The target is an S8 family serine peptidase from Actinomycetes, a relative of subtilisin. Its site consisted of a β-strand, a neighbouring helical surface rich in small and hydrophobic residues, and flanking loops containing histidines.

Target sequence: MSGDFAAHYNHPGVAMVASSGDEGFTVPNAPAVYGNVVAVGGTSLTRSGNPRGWAESAWQKATSGCSAWVAKPAWQADPNCPGRTVADVSAVADPKTGPAVYETTIEAGWAVIGGTSASSPFIAGVIALAGHHGQYPDASRLYTNAAQLNDTVGGSNVQGEDCGGDYLCTAVPGYDAPTGNGTPNGLAAF

The starting design was a 63-residue minibinder: SENRVILPLRDNGEPARVTITRRGDRATLELEPSTVSPETRRIFLIIARVLRSANVRYYYRVS

Here is the predicted structure of the unmutated complex.
Amino acid sequence: MSGDFAAHYNHPGVAMVASSGDEGFTVPNAPAVYGNVVAVGGTSLTRSGNPRGWAESAWQKATSGCSAWVAKPAWQADPNCPGRTVADVSAVADPKTGPAVYETTIEAGWAVIGGTSASSPFIAGVIALAGHHGQYPDASRLYTNAAQLNDTVGGSNVQGEDCGGDYLCTAVPGYDAPTGNGTPNGLAAF
Amino acid sequence: SENRVILPLRDNGEPARVTITRRGDRATLELEPSTVSPETRRIFLIIARVLRSANVRYYYRVS
Repeated sequence: MSGDFAAHYNHPGVAMVASSGDEGFTVPNAPAVYGNVVAVGGTSLTRSGNPRGWAESAWQKATSGCSAWVAKPAWQADPNCPGRTVADVSAVADPKTGPAVYETTIEAGWAVIGGTSASSPFIAGVIALAGHHGQYPDASRLYTNAAQLNDTVGGSNVQGEDCGGDYLCTAVPGYDAPTGNGTPNGLAAF
Repeated sequence: SENRVILPLRDNGEPARVTITRRGDRATLELEPSTVSPETRRIFLIIARVLRSANVRYYYRVS
């Protein structure tokens, strides 16, 4: 971990929330890469034949990756990244979601803002709504409460470099880098 | 409560940030700098939507 740069985002009593980026599987960047920042990835929400009518998968452009320079936080236990893994949590980011999904899930303003620039403010709002924002010195709360999130399985964010189907670039059961621990299921995880 | 959520952003490559300060059923949304693109200002619509889903009133702070 680069202590000098991380100090700009050390805000006791404040939840710091940042977009993972829109570059797919690659080297993660500041500020999302810092160990005291909640890194927000992205999902695609599409119509489905299932009972809910919707399916959720990793958004192909959501940034995920393994840092070579930020130390692995004690609360991340994923096996194939010796440093900080991005992301921690996700929300819908794919701007190509169909019109009915945008109209029923997100206001018209959401429909014109895509990428993790849309998912990260959504997560910031959810954290503010839950009222526990003083309990986010880092993202660890979302790992402790991961069972309370919607686990996203399916899809990949490979845009160039390939991770060989690993959790670093593929949404697998449990923690995966493209979607983190999953998406909000009400406020319980937050 | 003085608890806050901070969202650092980029506006046309320049640093910006949104701060959400919640007290009870009210929230203040602050954008710094206040002179950002219309696209970046629409981020408030996303946050406002989430707050309204639970009847939290929100107010913009003009810098």

The binder's first strand paired with the backbone of target Ala15 and Val17, while its helix lay against the target surface from Ile113 to Leu129. All structures and binding effects here were computed rather than measured, and may be mistaken. Each mutant was compared with the baseline, the best design up to that point.

## Mutant 1: Asn3Thr

Asn3, early in the binder's first strand, rested against target His133 and made a backbone hydrogen bond to it. In the Asn3Thr mutant, predicted binding was far stronger than in the starting design, and it became the baseline.

Thr3 instead contacted target Gly131 and hydrogen-bonded to its backbone, while binder Ile46 lost contact with target Ile113. Threonine suits strands, and its short, polar side chain probably fitted this loop better.

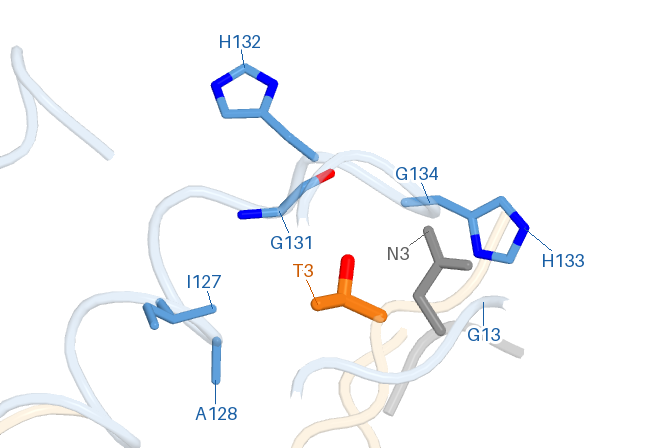
Asn3Thr near target Gly131 and His133, with the old side chain gray, the new one orange and target residues blue. Dashes in these pictures mark polar contacts in a single prediction; only those that persist from model to model count as bonds in the text.

## Mutant 2: Ile6Leu + Glu39Trp

Ile6, in the paired strand, touched target His11, Val14 and Met16; Glu39, in the helix, grazed target Ile113. The double mutant was predicted to bind less strongly and was dropped.

Leu6 kept the backbone pairing but lost target Val14, and Trp39 reached target Ser117. Losing a β-branched residue, which favors strands, may have mattered, though neither mutation was tested alone.

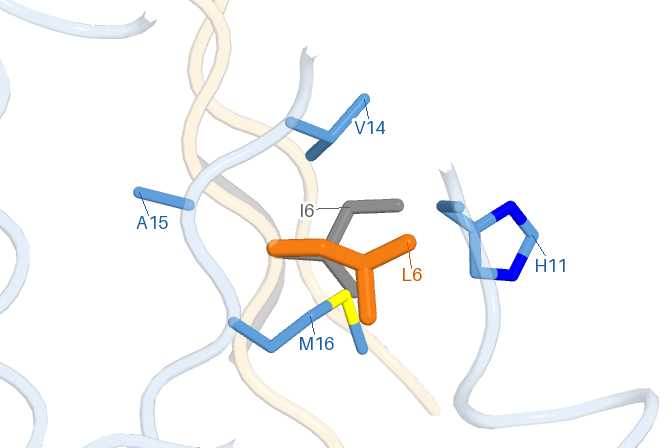
Ile6Leu beside target His11, Val14 and Met16.

## Mutant 3: Arg22Phe + Ile46Ala

Arg22, in the second strand, hydrogen-bonded to the backbone of target Ala128 and Leu129. Ile46, in the helix, nestled among target Trp110, Ala118, Pro121 and Phe122. With both mutations present, the binder's modelled hold loosened greatly, and the baseline stood.

No reliable bound arrangement emerged. Phenylalanine cannot supply arginine's hydrogen bonds, and alanine fills much less space than isoleucine, so either loss could have been responsible.

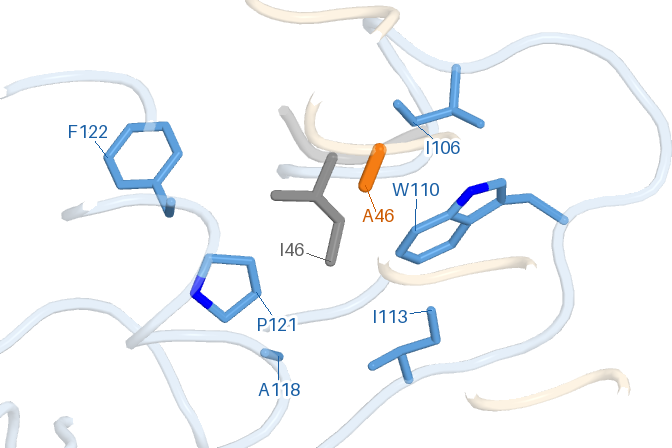
Ile46Ala among target Trp110, Ala118, Pro121 and Phe122.

## Mutant 4: Pro8Leu

Pro8, in the first strand, touched target Tyr9, Met16 and Pro31. Judged against the baseline, Pro8Leu improved predicted binding and was carried forward.

Leu8 kept target Met16 and Pro31 and added a backbone hydrogen bond with target Val17. Unlike proline, leucine has a backbone NH to donate. The extended pairing probably outweighed losing target Tyr9 and the contact of binder Val5 with target Val17.

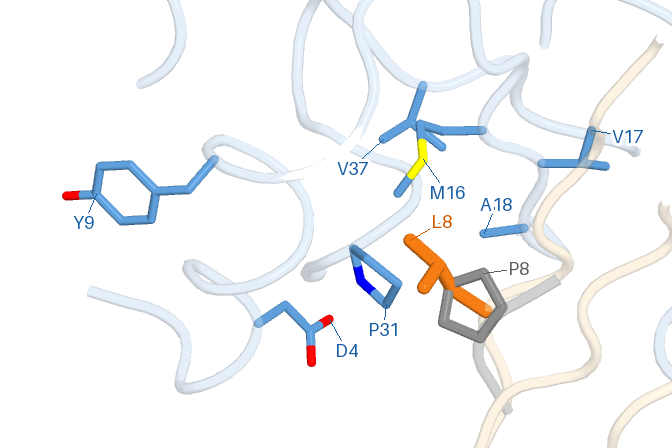
Pro8Leu near target Tyr9, Met16, Val17 and Pro31.

## Mutant 5: Arg42Glu + Arg52Val

Both arginines lay in the helix, where Arg42 leaned on target Ile113 and Arg52 had no consistent target partner. In this mutant, computed binding was weaker than in the baseline, which was retained.

Glu42 still touched target Ile113, and Val52 stayed off the interface. The contacts did not explain the decline; altered charge or valine's poor fit to helices might.

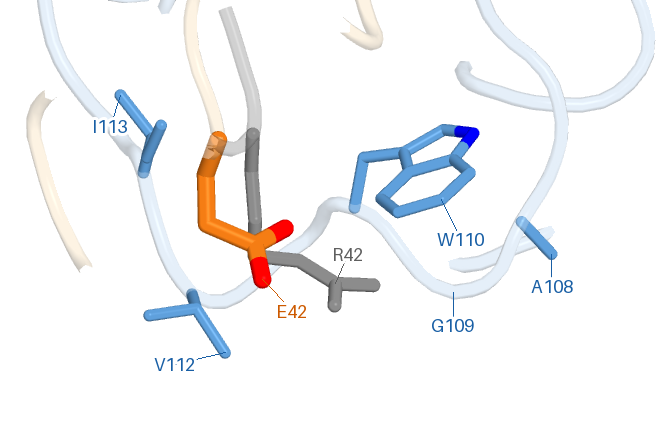
Arg42Glu near target Val112 and Ile113.

## Mutant 6: Arg4Tyr + Leu45Lys

Arg4, in the first strand, lay against target Val14 and paired with the backbone of target Ala15. Leu45, in the helix, made no lasting target contact. The mutant was expected to bind much less strongly and was discarded.

The binder shifted, with Tyr4 meeting target Gly131 and His133, and binder Thr3 and Arg22 lost packing contacts. Disturbed strand pairing was a plausible cause, although Leu45Lys may have contributed.

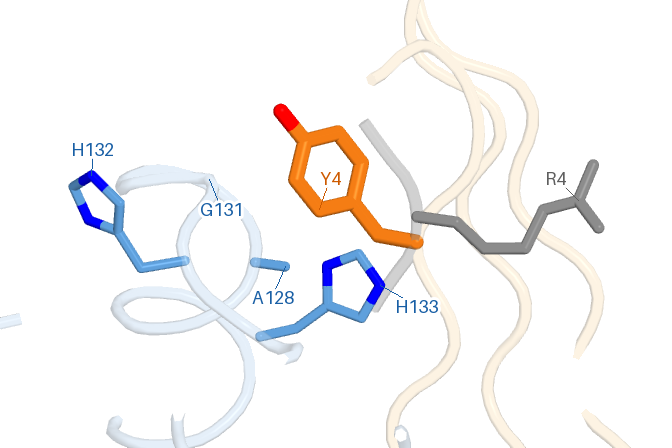
Arg4Tyr near target Gly131 and His133, with the old binder laid onto the new pose.

## Mutant 7: Tyr60Leu

Tyr60, in the fourth strand, did not consistently reach the target. With Tyr60Leu present, the predicted hold stayed about the same, and the mutation was not adopted.

Leu60 likewise found no target partner, suggesting that this position had little bearing on the interface.

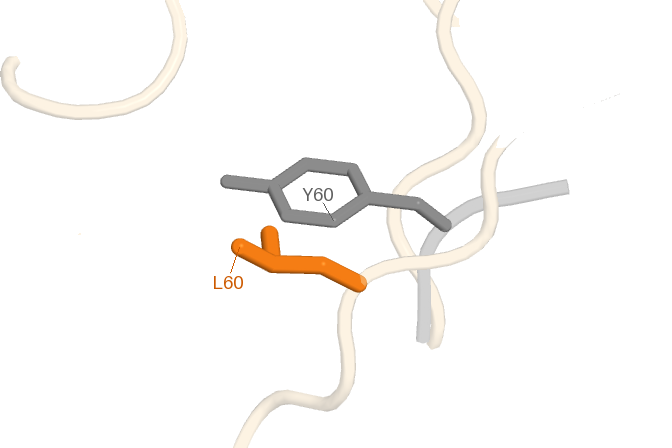
Tyr60Leu, with no target residue close enough to be drawn.

## Mutant 8: Arg4Ile

Arg4, the partner of target Val14 and Ala15, was now changed alone. Against the baseline, Arg4Ile sharply diminished predicted binding and was rejected.

The binder shifted again: Ile4 met target Ala128 and His133, while binder Val5 lost target Ala15 and Ala124. Both replacements at position 4 were more hydrophobic than arginine and may have favored a different, poorer placement of the strand.

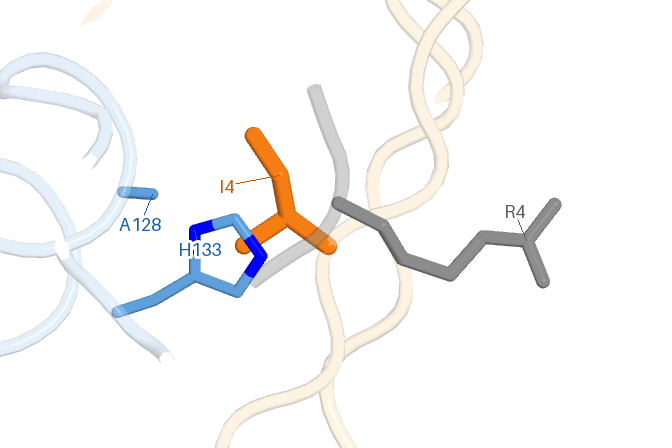
Arg4Ile near target Ala128 and His133, with the old binder laid onto the new pose.

## Mutant 9: Val5Ile

Val5, in the first strand, sat among target Ala15, Ala124, Ile127 and Ala128. In the Val5Ile mutant, modelled binding was far weaker than in the baseline, so valine stayed.

Ile5 kept those neighbours and added target His133, but binder Thr3 and Arg22 no longer packed against target Gly131 and Leu129, respectively. One extra carbon probably overfilled a snug pocket, gaining a contact at the expense of others nearby.

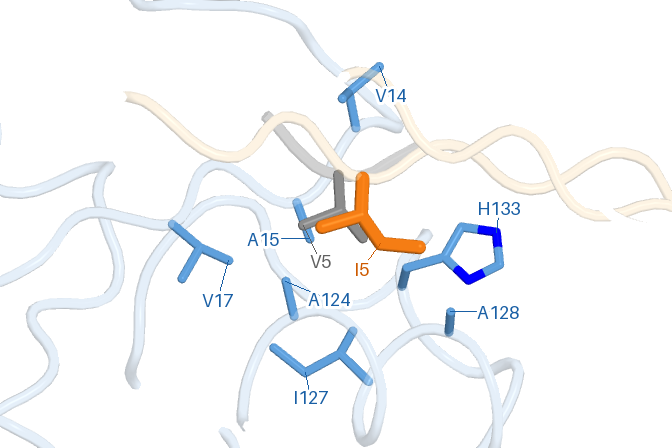
Val5Ile among target Ala15, Ala124, Ile127, Ala128 and His133.

## Mutant 10: Leu51Asp

Leu51, in the helix, rested on target Leu129. The Leu51Asp mutant was predicted to bind far less strongly and was set aside.

The binder could not be placed reliably on the target. Aspartate is costly to bury and favors helices poorly, so it probably disrupted this hydrophobic contact or the binder's own fold.

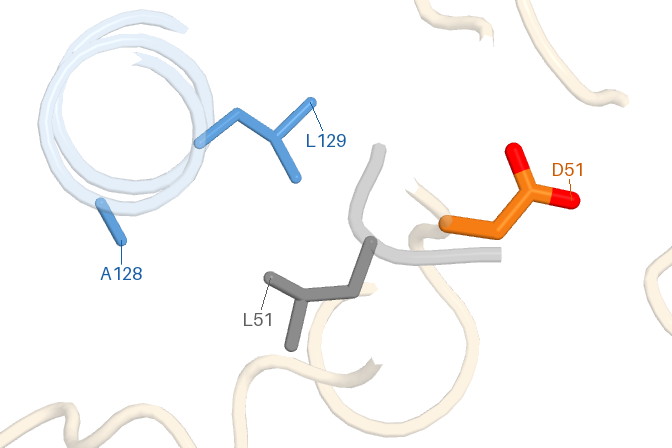
Leu51Asp near target Ala128 and Leu129, with the mutant laid onto the earlier design's pose.

## Mutant 11: Arg10Phe

Arg10, late in the first strand, only brushed target Ala30. With Arg10Phe in place, the computed hold was essentially unchanged, and the baseline was kept.

Phe10 settled against target Pro31, and binder Ile46 picked up target Trp110. Aromatic rings often stack well on proline, but this contact was perhaps too peripheral to matter.

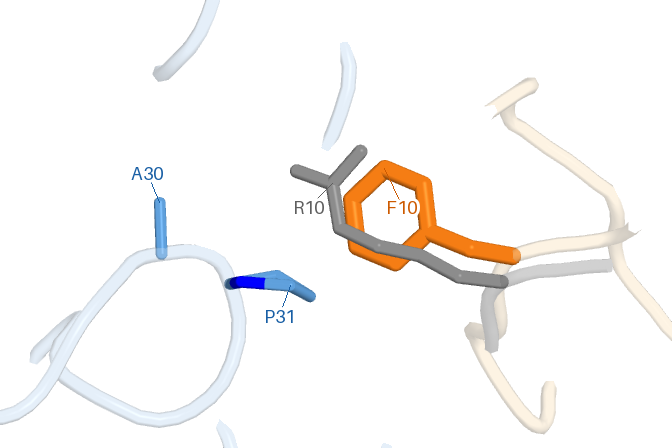
Arg10Phe beside target Ala30 and Pro31.

## Mutant 12: Glu39Asn + Arg42Asn

In the helix, Glu39 skimmed target Ile113 and Arg42 lay against it. Compared with the baseline, the pair diminished predicted binding and was not kept.

Asn39 had no stable target contact, while Asn42 still met target Ile113. Asparagine may have destabilized the helix. Both mutants lacking Arg42 fared worse, but neither isolated its role.

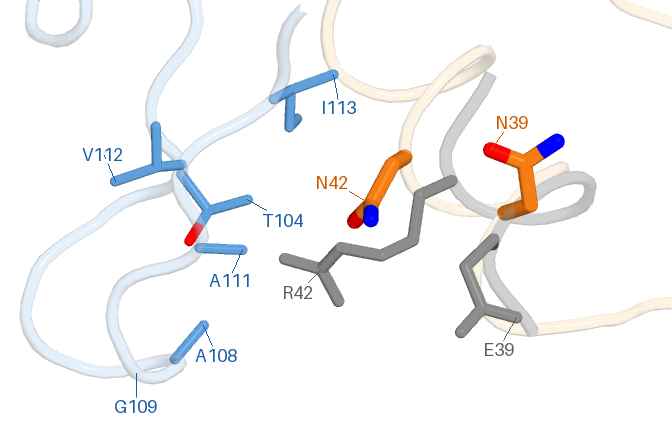
Glu39Asn + Arg42Asn near target Val112 and Ile113.

## Mutant 13: Glu2Val + Leu8Ile

Glu2, in the opening loop, made a backbone hydrogen bond to target His133. Leu8 touched target Met16 and Pro31 and paired with target Val17. In this mutant, predicted binding was about as strong as in the baseline, which stood.

Val2 only grazed target His133, whereas Ile8 preserved leucine's interactions. This fitted the idea that position 8 depended more on its backbone NH than on exact side-chain shape.

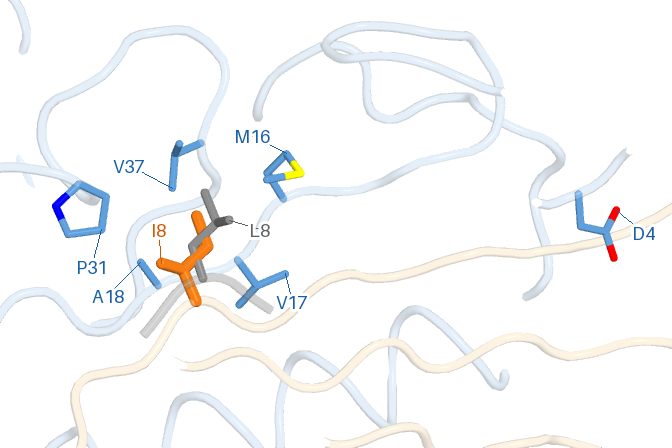
Leu8Ile near target Met16, Val17 and Pro31.

## Mutant 14: Leu9Phe + Glu39Leu

Leu9, in the first strand, had no regular target contact, and Glu39 scarcely reached target Ile113. The mutant was predicted to bind more strongly and became the baseline.

Phe9 remained off the interface and Leu39 merely brushed target Ser117, so contacts did not explain the gain. Better internal packing or a steadier helix was possible, but neither mutation could be credited alone.

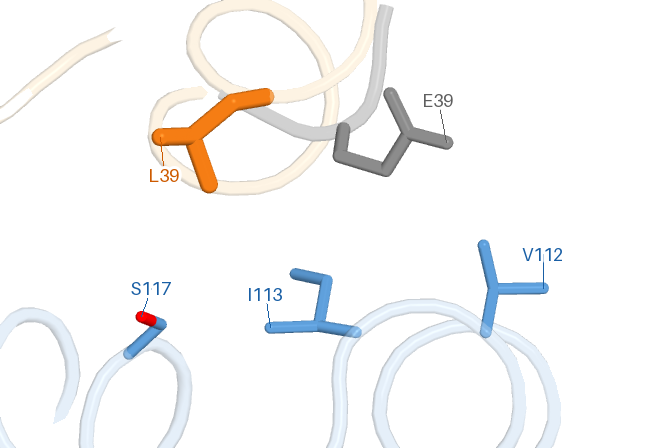
Glu39Leu near target Ile113 and Ser117.

## Mutant 15: Leu51Lys

Leu51 still lay against target Leu129 in the new baseline. With Leu51Lys present, the modelled hold loosened markedly, and leucine was retained.

Lys51 hardly reached target Leu129, binder Val50 lost contact with it, and binder Thr3 lost its hydrogen bond to target Gly131. Since both charges fared badly, position 51 probably needed a hydrophobic side chain.

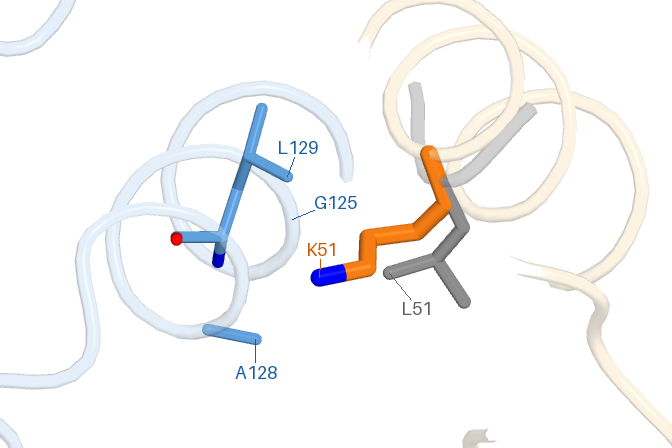
Leu51Lys near target Gly125, Ala128 and Leu129.

## Mutant 16: Leu7Ile + Ile43Tyr

Leu7, in the first strand, touched target Val17, Ser120 and Pro121; Ile43, in the helix, also met that proline. Judged against the baseline, the pair reduced predicted binding and was dropped.

Ile7 traded target Val17 and Ser120 for Ala124, and Tyr43 added target Ser117. Binder Arg42 gained a hydrogen bond to that serine, but binder Val56 lost target Leu129. The new contacts apparently did not repay the disturbed packing.

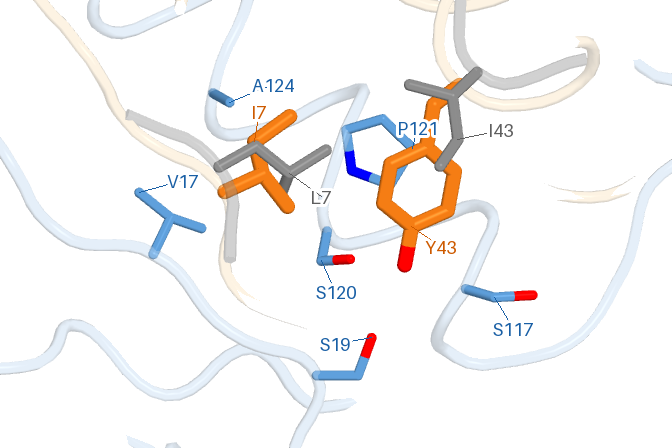
Leu7Ile + Ile43Tyr near target Val17, Ser117, Pro121 and Ala124.

## The resulting design

The best design carried Asn3Thr + Pro8Leu + Leu9Phe + Glu39Leu. It had a confidently modelled interface and was predicted to bind far better than the start.

Final sequence: SETRVILLFRDNGEPARVTITRRGDRATLELEPSTVSPLTRRIFLIIARVLRSANVRYYYRVS

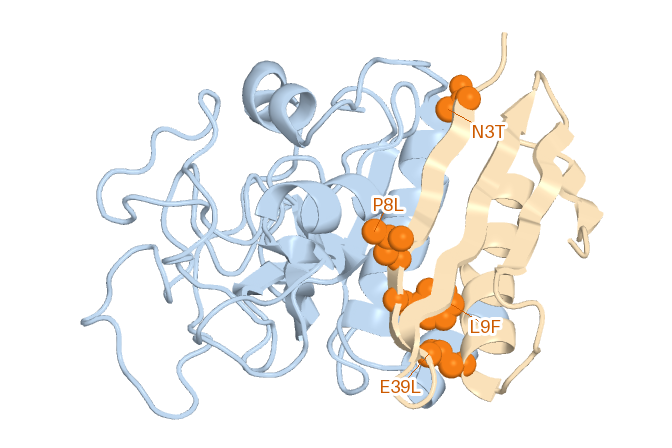
The whole final complex, with the target pale blue, the binder pale orange and side chains that differ from the start as orange spheres.

## What this target wants

The predictions favored a binder strand paired with target Ala15 and Val17 through positions 4, 6 and 8. Along it, they preferred threonine at 3 for bonding to target Gly131, arginine at 4, compact valine at 5, and leucine or isoleucine rather than proline at 8. Binder Ile6 and Leu7 were best left alone, although each was changed only in a double mutant.

Against the target's helical surface, the favored design placed hydrophobic Ile43, Ile46, Ile47, Val50 and Leu51, with Arg42 on target Ile113 and Arg22 bonding to the backbone at the end of the target helix. The predictions argued most clearly against charge at binder position 51, extra bulk at 5 and hydrophobic replacements at 4, and also against losing Arg22 and Ile46 together.